# Tuning an antibody against a BON domain

The target is a BON domain-containing protein from a Gammaproteobacteria bacterium, and the sequence used may be a single domain of it. The binder is an antibody Fv, numbered sequentially along each chain.

Target: MVGSEGRTIGEYTDDRGIHTIVKVRLIKEASILARRINVDVHKGVVTLYGRVRSESERRRAKELVVTVKGVTTVEDRLLVRP

Starting Fv: VH: EVKLHQSGAELVNPGASVKISCKAPGYILLIHPVEWVKQRPGHGLEWIGEILALIDDTNYNEKFKDKATFTADTSSNTAYMQLSSLTSDDSAVYYCAKDMSGYWGQGTTVTVSS VL: DIELTQSPSSMYASLGERVTITCKASQDIYGFVNWFQQKPGKSPKTLIYHTDRLQDGVPSRFSGSGSGQDYSLIISSLEFEDMGIYYCLQTFELPLTFGGGTKLELK

Predicted starting complex, target first:
């Protein structure tokens, strides 16, 4: 396990840690109404599913997730529905 | 697998209030939406609403907006539902659940004496 | 509110039988369907979320399918432990709404 207090590297290297950071970032992002975005993490692959209001929200959600250490791929199953 | 733990059964008089707690030892519950569900004997499941404590947001089913109040205590990682002005129609089992794709609590039976 | 109609409301089936339970929504719900099992005296347990994603720890004999307004839960080979009530839930719009349930009993 690679660990540091900075970006919580230990949490980034396992799926549970990745899931927690992704959920927190999505929920706190002011430009996303994220209450209905669900997150699965499996071996560094993050799947997003749920409803967003615009393509910009969809793009922003994916941008936030790719910055999380340990994420290898983002699978986008989001629905854009205003 | 870690389950949600709810407070114990309640036997109460009509007109009273009860407060049901919901927590998950071993992980942070309140970063997820916490859903509340009612099940009456012989009836199905009804969604009461949800609390998103991390962003101080709540959503209530209109049917329950004058019955239920959601709160949370982030220091104890505990969500609460208060039911007010109880009648016999409020006698039910009440569940909490993590985001409806996750785990459920064991249920809290509320019995309103007639 | 989006209504979910489950069919059948109850059924008998034999061990090893393939069981299909359906859930019809009053409008398109775009795959935002979860399935739950509730055994007698127990809380609900999540089986499937978002149409066809199997929850951890759920046996592979359970599967889900569907699109639009029409969704199904399938048990490929019924086991004794599968007796109970099954519910669908739509998570597309608030308020979240459940189907009326399907009681599954062994012959």
């Amino acid at each position: 396990m690679v660990g540091s207090e900075g970006r919580t590297i230990g949490e980034y290297t396992d799926d549970r840690g990745i899931h927690t950071i992704v959920k927190v970032r999505l929920i706190k992002e002011a430009s996303i109404l994220a209450r209905r975005i669900n997150v699965d993490v499996h071996k560094g692959v993050v799947t997003l599913y749920g409803r967003v209001r615009s393509e910009s929200e969809r793009r922003r959600a994916k941008e936030l997730v790719v910055t999380v250490k340990g994420v290898t791929t983002v699978e986008d199953r989001l629905l854009v529905r205003p | 697998e870690v389950k949600l733990h709810q407070s114990g059964a309640e036997l109460v008089n009509p007109g009273a209030s009860v407060k049901i707690s919901c927590k998950a030892p071993g992980y942070i519950l309140l970063i997820h939406p916490v859903e509340w569900v009612k099940q009456r004997p012989g009836h199905g499941l009804e969604w009461i609403g949800e609390i998103l404590a991390l962003i101080d947001d709540t959503n209530y089913n209109e049917k329950f907006k004058d019955k239920a109040t959601f709160t949370a205590d982030t220091s104890s990682n505990t969500a609460y539902m208060q039911l007010s002005s109880l009648t016999s129609d409020d006698s039910a089992v009440y569940y909490c659940a993590k985001d409806m794709s996750g785990y459920w609590g064991q249920g809290t039976t509320v019995t309103v004496s007639s | 509110d989006i209504e979910l109609t489950q069919s059948p409301s109850s059924m008998y089936a034999s061990l090893g039988e393939r069981v299909t339970i359906t859930c019809k929504a009053s409008q398109d719900i775009y795959g935002f369907v979860n399935w739950f099992q509730q055994k007698p005296g127990k809380s609900p347990k999540t089986l499937i979320y978002h149409t066809d994603r199997l929850q951890d720890g759920v046996p592979s004999r359970f599967s889900g399918s569907g699109s639009g307004q029409d969704y199904s839960l399938i048990i490929s080979s019924l086991e004794f432990e599968d007796m109970g009530i099954y519910y669908c839930l739509q998570t597309f719009e608030l308020p979240l709404t459940f189907g009326g349930g399907t009681k599954l009993e062994l012959k």

The site has two sides. The heavy chain meets a helical surface including target T20, K23, I27 and R35, while the light chain covers strands and loops bearing target D40, Y49, R51, L79 and R81.

Nothing here comes from experiment: structures and binding effects are all computed predictions. Each variant is compared with the parent sequence, the best design so far, and its mutations are kept only if it improves on that parent.

## Heavy-chain L54F, light-chain Y49I

Heavy-chain L54, in CDR-H2, rests against target I27 and K28. Light-chain Y49, a framework residue, hydrogen-bonds to target D40 and touches target Y49. Predicted binding is essentially unchanged.

Phenylalanine keeps leucine's partners, while isoleucine loses steady contact. Light-chain R53 now reaches target Y49, which may compensate.

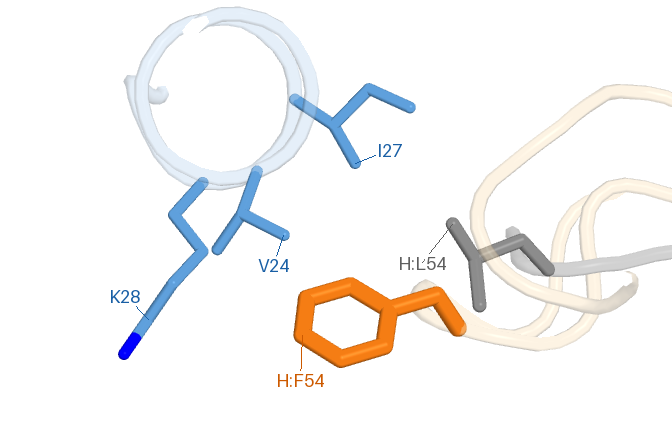
Heavy-chain L54F beside target V24, I27 and K28, with the old side chain gray, the new one orange and target residues blue. The close-ups each come from a single predicted structure, whose polar contacts are dashed; only those that persist from model to model count as bonds in the text.

## Heavy-chain E35Q, light-chain R53D

Heavy-chain E35 grazes target R36. Light-chain R53, in CDR-L2, forms a salt bridge with target D40 and touches T47, though it lies near the like-charged R77. The result is a large predicted loss.

The variant cannot be placed reliably. Aspartate would face another acid at target D40, a plausible cause, although E35Q also removes a charge near an arginine.

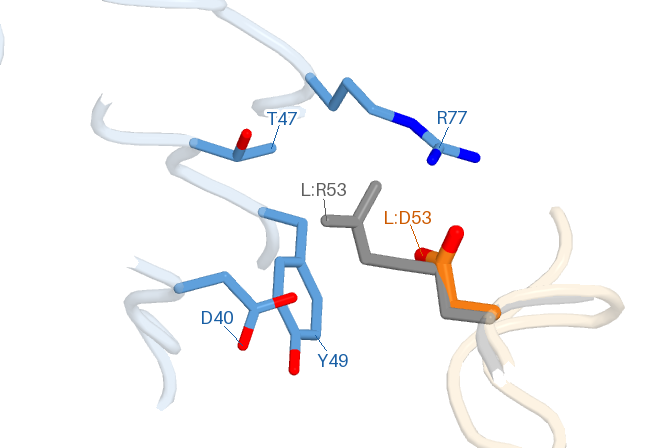
Light-chain R53D, laid onto the parent's pose, with target D40, T47, Y49 and R77.

## Light-chain D52W and F92D

Light-chain D52 pairs with target R77. Light-chain F92, in CDR-L3, lies against target R51 and L79, and its backbone hydrogen-bonds to R51. Neither a gain nor a loss is predicted.

The pose shifts. Tryptophan finds no steady partner, while aspartate gains a salt bridge to target R51 and a backbone bond to R36. One ion pair may simply replace another.

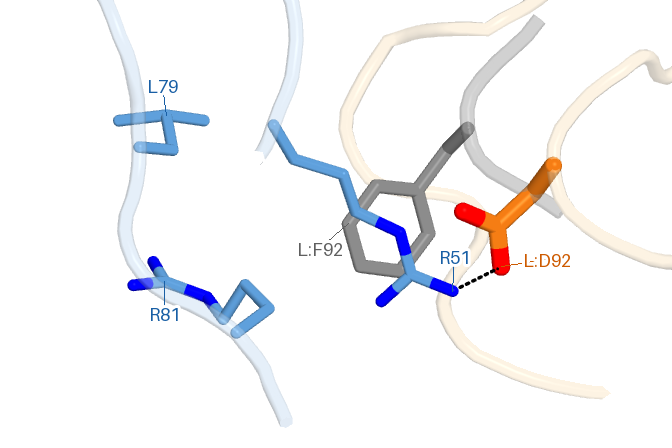
Light-chain F92D with target R51, L79 and R81.

## Heavy-chain L54Y, light-chain Y30E

Heavy-chain L54 touches target I27 and K28, and light-chain Y30, in CDR-L1, contacts target L79 and hydrogen-bonds to R81. The prediction stays level.

In a shifted pose, tyrosine retains only target I27. Glutamate keeps L79 and forms a salt bridge with R81, so an acid appears tolerable here.

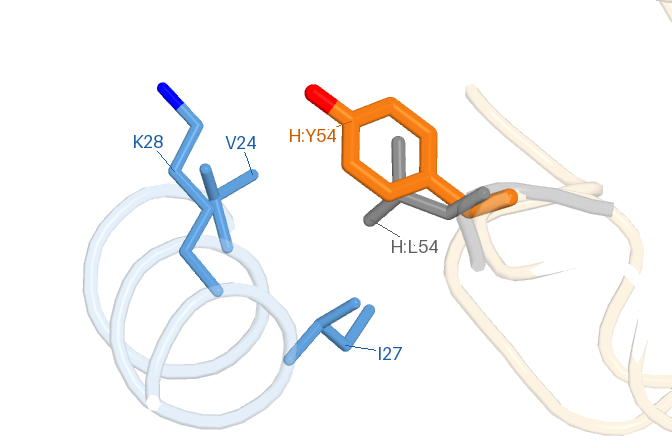
Heavy-chain L54Y with target V24, I27 and K28.

## Heavy-chain I31D, light-chain Y49F

Heavy-chain I31, in CDR-H1, sits against target T20 and V24, while light-chain Y49 donates its hydrogen bond to target D40. Together these mutations bring a large predicted loss.

No dependable pose emerges. Phenylalanine cannot make that bond, but neither could the tolerated isoleucine. Suspicion therefore falls on I31D, since burying a charge against a largely nonpolar patch is costly.

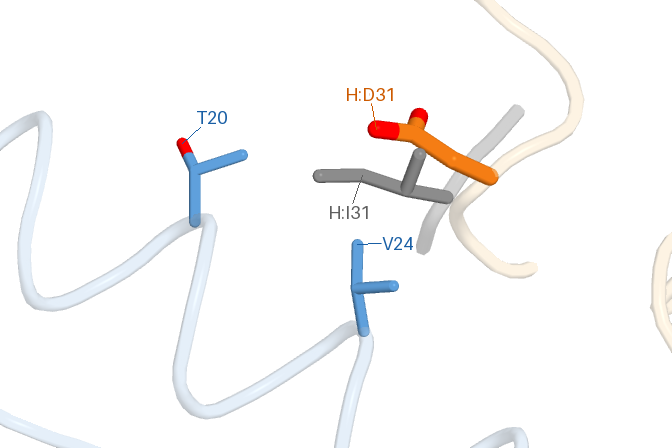
Heavy-chain I31D with target T20 and V24.

## Heavy-chain M100G, light-chain F92L

Heavy-chain M100, in CDR-H3, has no steady target contact, whereas light-chain F92 touches target R51 and L79. This variant gives a predicted gain and becomes the parent sequence.

Leucine keeps the backbone bond to target R51 and leans on R81; glycine remains out of contact. As the pose shifts, light-chain E93 pairs with R81, light-chain Y30 loses its bond there, and heavy-chain P33 meets target R35. Smaller residues may let the Fv settle differently, though neither mutation can be credited alone.

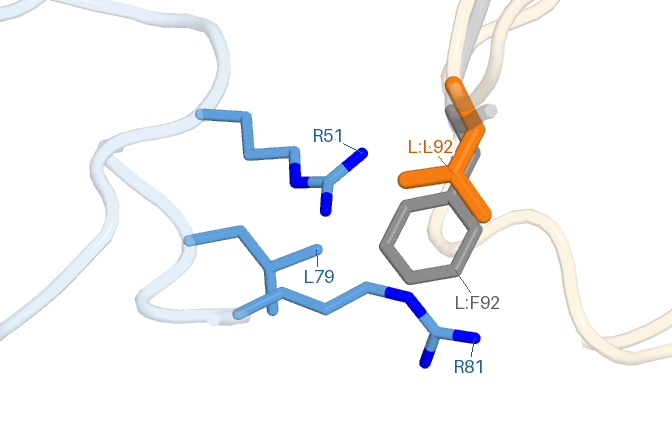
Light-chain F92L with target R51, L79 and R81.

## Heavy-chain Y27L, light-chain Y30K

Heavy-chain Y27 lacks a steady partner, and light-chain Y30 now touches only target L79. A loss is predicted.

Leucine makes no lasting contact and lysine keeps L79, so the contacts explain little. Positive charge near target R81 may be unwelcome, which would fit the earlier tolerance of glutamate.

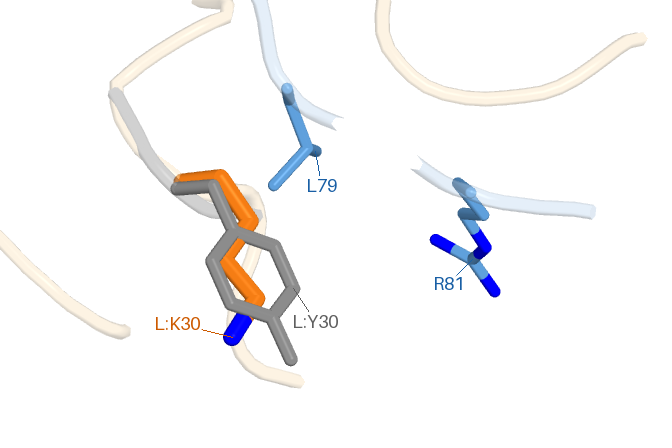
Light-chain Y30K with target L79 and R81.

## Light-chain R53Y and L92Y

Light-chain R53 bridges to target D40, while light-chain L92 bonds to target R51 through its backbone and touches R81. The pair produces a predicted loss.

Y53 hydrogen-bonds to target R77 but gives up the D40 salt bridge. Y92 rests against R51 without the backbone bond, and heavy-chain E35 loses a salt bridge to target R36. The new contacts seem poor substitutes for these polar links.

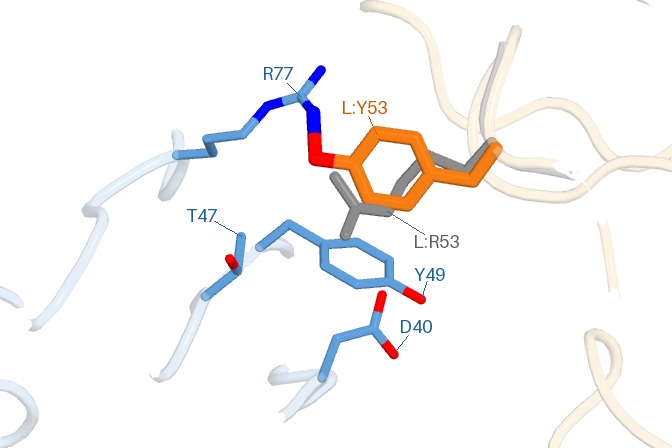
Light-chain R53Y with target D40, T47, Y49 and R77.

## Heavy-chain P33N and L54M

Heavy-chain P33 lies against target R35, and heavy-chain L54 against I27. The outcome is a predicted gain, and both mutations are carried forward.

Asparagine hydrogen-bonds to the backbone of target R35, something proline's side chain cannot do. Flexible methionine reaches both I27 and K28. Heavy-chain E50 and D57 also make new contacts with R35, suggesting a better fit around that arginine.

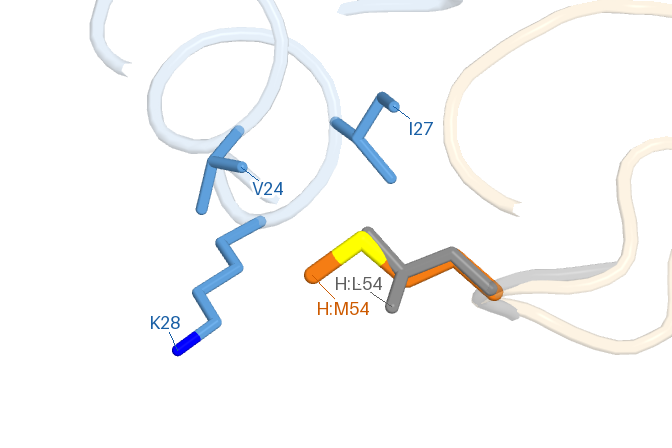
Heavy-chain L54M with target V24, I27 and K28.

## Heavy-chain N33P, light-chain E93T

Heavy-chain N33 holds the backbone of target R35, and light-chain E93 pairs with target R81. Replacing them gives a predicted loss.

Proline touches R35 without the hydrogen bond, and heavy-chain E50 and D57 lose contacts there. Threonine only brushes target R51. This supports a role for N33, but the missing R81 salt bridge could matter as much.

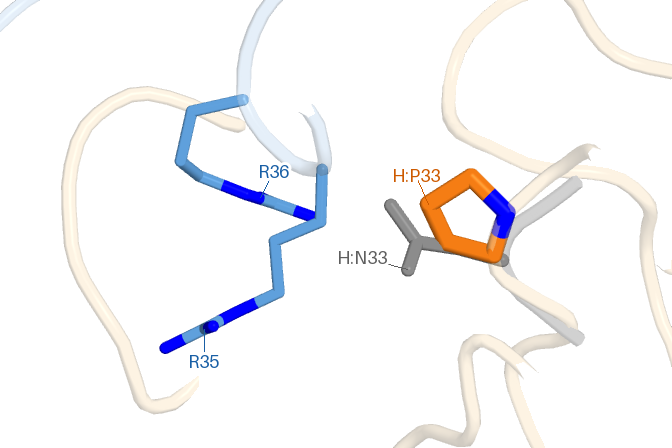
Heavy-chain N33P with target R35 and R36.

## Heavy-chain H32D and D99G

Heavy-chain H32 only skims target H19, and heavy-chain D99, in CDR-H3, skims N38. A predicted gain follows, making this the parent sequence.

D32 forms a salt bridge with target K23, while G99 stays marginal. Heavy-chain Y27 reaches target H19, although heavy-chain E50 loses its links to R35 and R36. The new ion pair is an attractive explanation, but glycine may also help the loop fit.

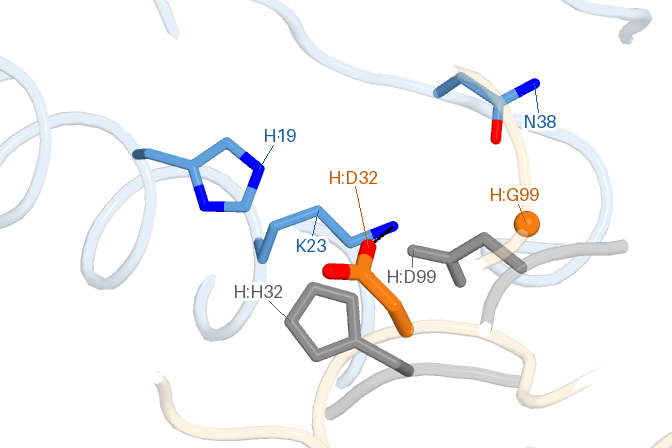
Heavy-chain H32D and D99G with target H19, K23 and N38.

## Heavy-chain D32R, light-chain L92D

Heavy-chain D32 pairs with target K23. Light-chain L92 touches target R81 and makes backbone bonds to R36 and R51. The predicted loss is large.

The complex has no trustworthy pose. Arginine would turn attraction to K23 into repulsion. Aspartate at light-chain 92 was tolerated in another background, which makes D32R the likelier cause.

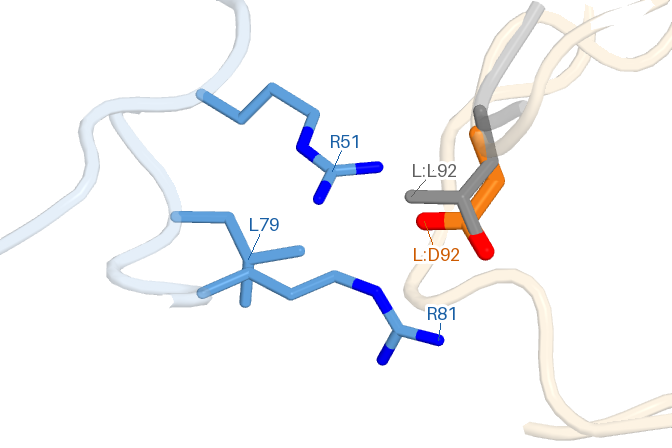
Light-chain L92D, laid onto the parent's pose, with target R51, L79 and R81.

## Heavy-chain Y27R and N33F

Heavy-chain Y27 leans on target H19, and heavy-chain N33 bonds to the R35 backbone. This combination leads to a predicted loss.

Arginine hydrogen-bonds to target T20, while phenylalanine touches R35 but, like proline, cannot bond to it. Backbone bonds from heavy-chain G26 to target R16 and light-chain L92 to target R51 also disappear. These losses probably outweigh the added contacts.

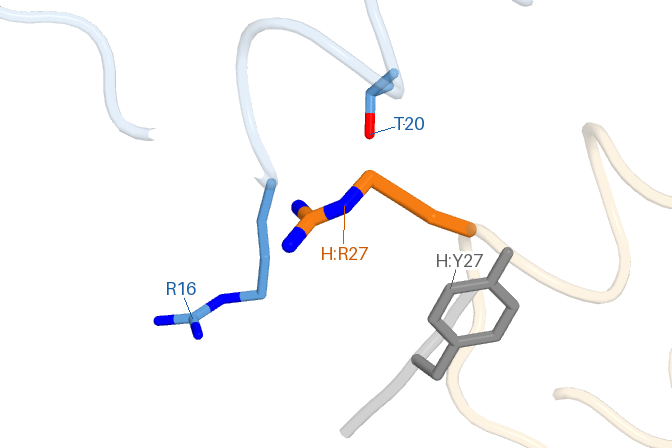
Heavy-chain Y27R with target R16 and T20, the old binder laid onto the new pose.

## Heavy-chain L52K, light-chain L92M

Heavy-chain L52, in CDR-H2, lies along target R35, and light-chain L92 contacts target R36, R51 and R81. Here the calculation gives a large predicted loss.

Lysine still touches R35, placing like charges together, and heavy-chain N33 loses its bond there. Methionine keeps the R51 backbone bond and touches R51 and L79, much as the original phenylalanine did. L52K therefore looks the more disruptive.

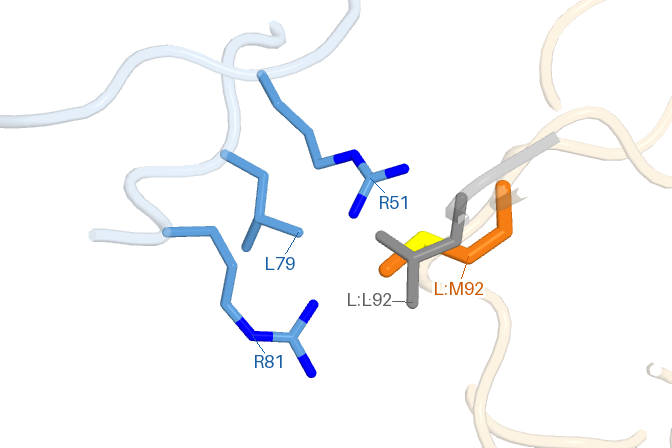
Light-chain L92M with target R51, L79 and R81.

## Heavy-chain G99D, light-chain Q27N

Heavy-chain G99 and light-chain Q27 make only glancing contact, with target N38 and R81 respectively. The variant shows a predicted loss.

The restored aspartate pairs with target K23, but heavy-chain D32 loses that salt bridge, and contacts with target H19 and V24 fade. Asparagine has no steady partner. The two acids may compete for one lysine.

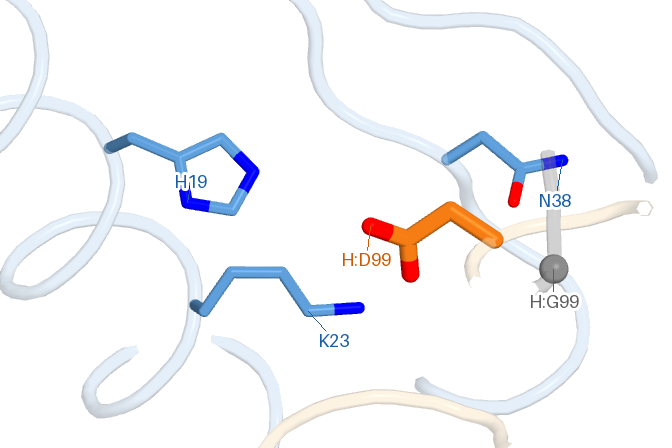
Heavy-chain G99D with target H19, K23 and N38.

## Heavy-chain D57E, light-chain D56T

Heavy-chain D57, in CDR-H2, forms a salt bridge with target R35, while light-chain D56 has no steady contact. The changes amount to a predicted loss.

Glutamate keeps the bridge and also lies against R35, and threonine stays uninvolved. Contacts with target H19, V24 and R81 slip, while others form at R51. The longer acid may nudge the Fv, but the cause is unclear.

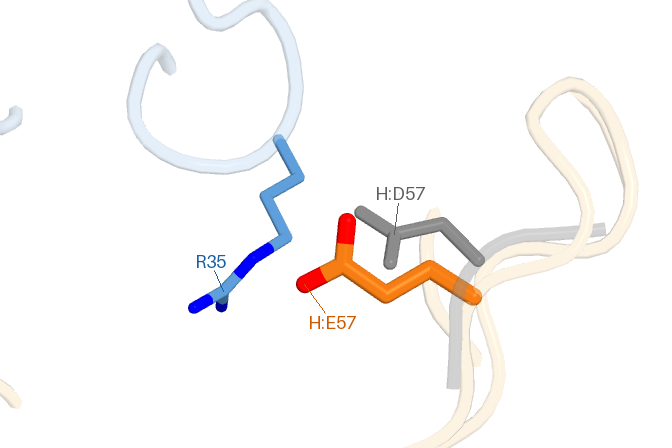
Heavy-chain D57E with target R35.

## Heavy-chain G100W, light-chain Y49H

Heavy-chain G100 brushes target N38 and Y49, and light-chain Y49 contacts target D40 and Y49. A predicted loss results.

Tryptophan finds no steady partner. Histidine retains the D40 hydrogen bond but not the packing, and light-chain R53 turns to target Y49, abandoning D40 and T47. That lost salt bridge, or the added bulk in CDR-H3, may be responsible.

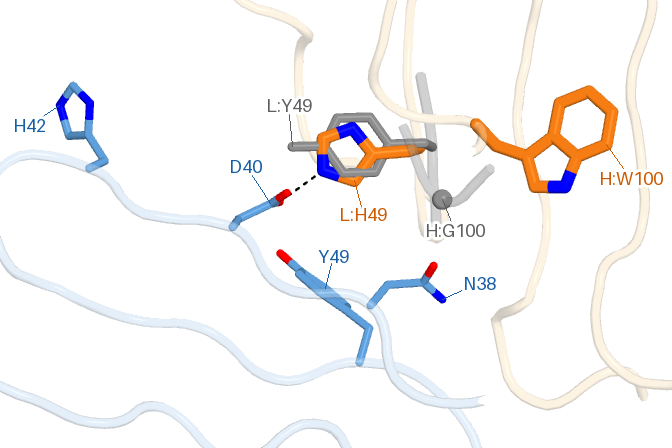
Light-chain Y49H and heavy-chain G100W with target N38, D40, H42 and Y49.

## Heavy-chain S101N, light-chain L94N

Heavy-chain S101, in CDR-H3, has a backbone hydrogen bond with target Y49. Light-chain L94, in CDR-L3, has no steady contact. The variant earns a predicted gain, and both mutations are kept.

N101 only grazes target Y49, and N94 remains out of contact, so neither explains the gain directly. Heavy-chain E50, L52 and I55 gain contacts with target R35, A34 and I27 respectively, hinting at an indirect effect, while heavy-chain Y27 leaves target H19.

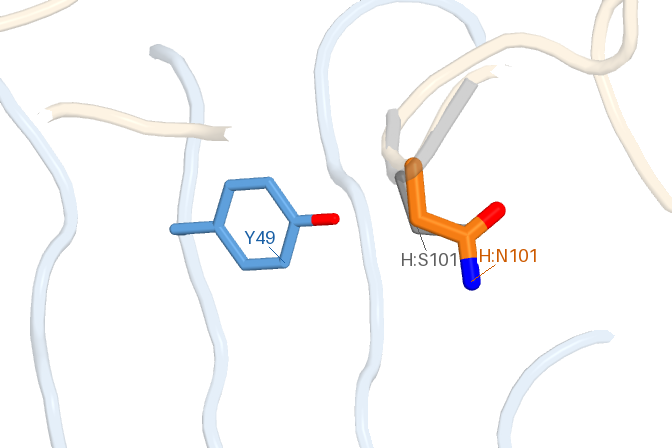
Heavy-chain S101N with target Y49.

## The resulting design

The best design carries heavy-chain H32D, P33N, L54M, D99G, M100G and S101N, plus light-chain F92L and L94N. It shows a large predicted gain over the start, with a confidently modelled interface.

Final Fv: VH: EVKLHQSGAELVNPGASVKISCKAPGYILLIDNVEWVKQRPGHGLEWIGEILAMIDDTNYNEKFKDKATFTADTSSNTAYMQLSSLTSDDSAVYYCAKGGNGYWGQGTTVTVSS VL: DIELTQSPSSMYASLGERVTITCKASQDIYGFVNWFQQKPGKSPKTLIYHTDRLQDGVPSRFSGSGSGQDYSLIISSLEFEDMGIYYCLQTLENPLTFGGGTKLELK

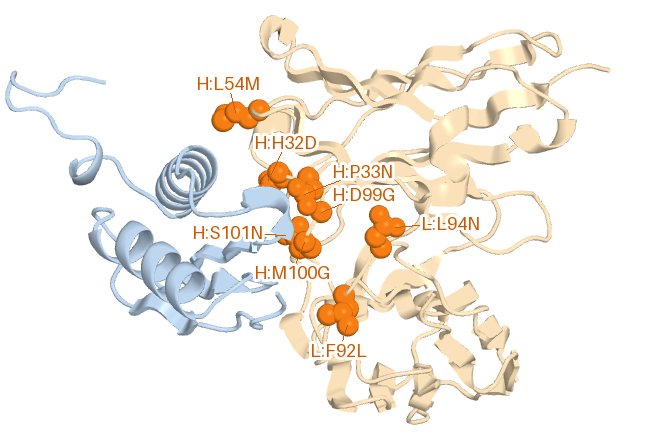
The final complex, with the target pale blue, the binder pale orange and side chains that differ from the start as orange spheres.

## What this target wants

Because mutations came in pairs, single-position preferences are inferences. On the helical side, the predictions favor an acid at heavy-chain 32 for target K23 and a nonpolar residue at heavy-chain 31 beside target T20. Target R35 is surrounded by heavy-chain N33, which bonds to its backbone, and by the acids E50 and D57. Hydrophobic heavy-chain L52, M54 and I55 cover target I27.

On the other side, they favor light-chain R53 opposite target D40, with light-chain Y49 and H50 against target Y49. Light-chain Y30 and F32 cover target L79, light-chain L92 holds target R51 through its backbone, and light-chain E93 pairs with target R81. Glycines at heavy-chain 99 and 100 appear to suit CDR-H3.

The predictions argue against positive charges near target K23, R35 or R81, an acid at heavy-chain 31 or light-chain 53, and a second acid competing for K23. No variant that introduces an aromatic residue gives a predicted gain.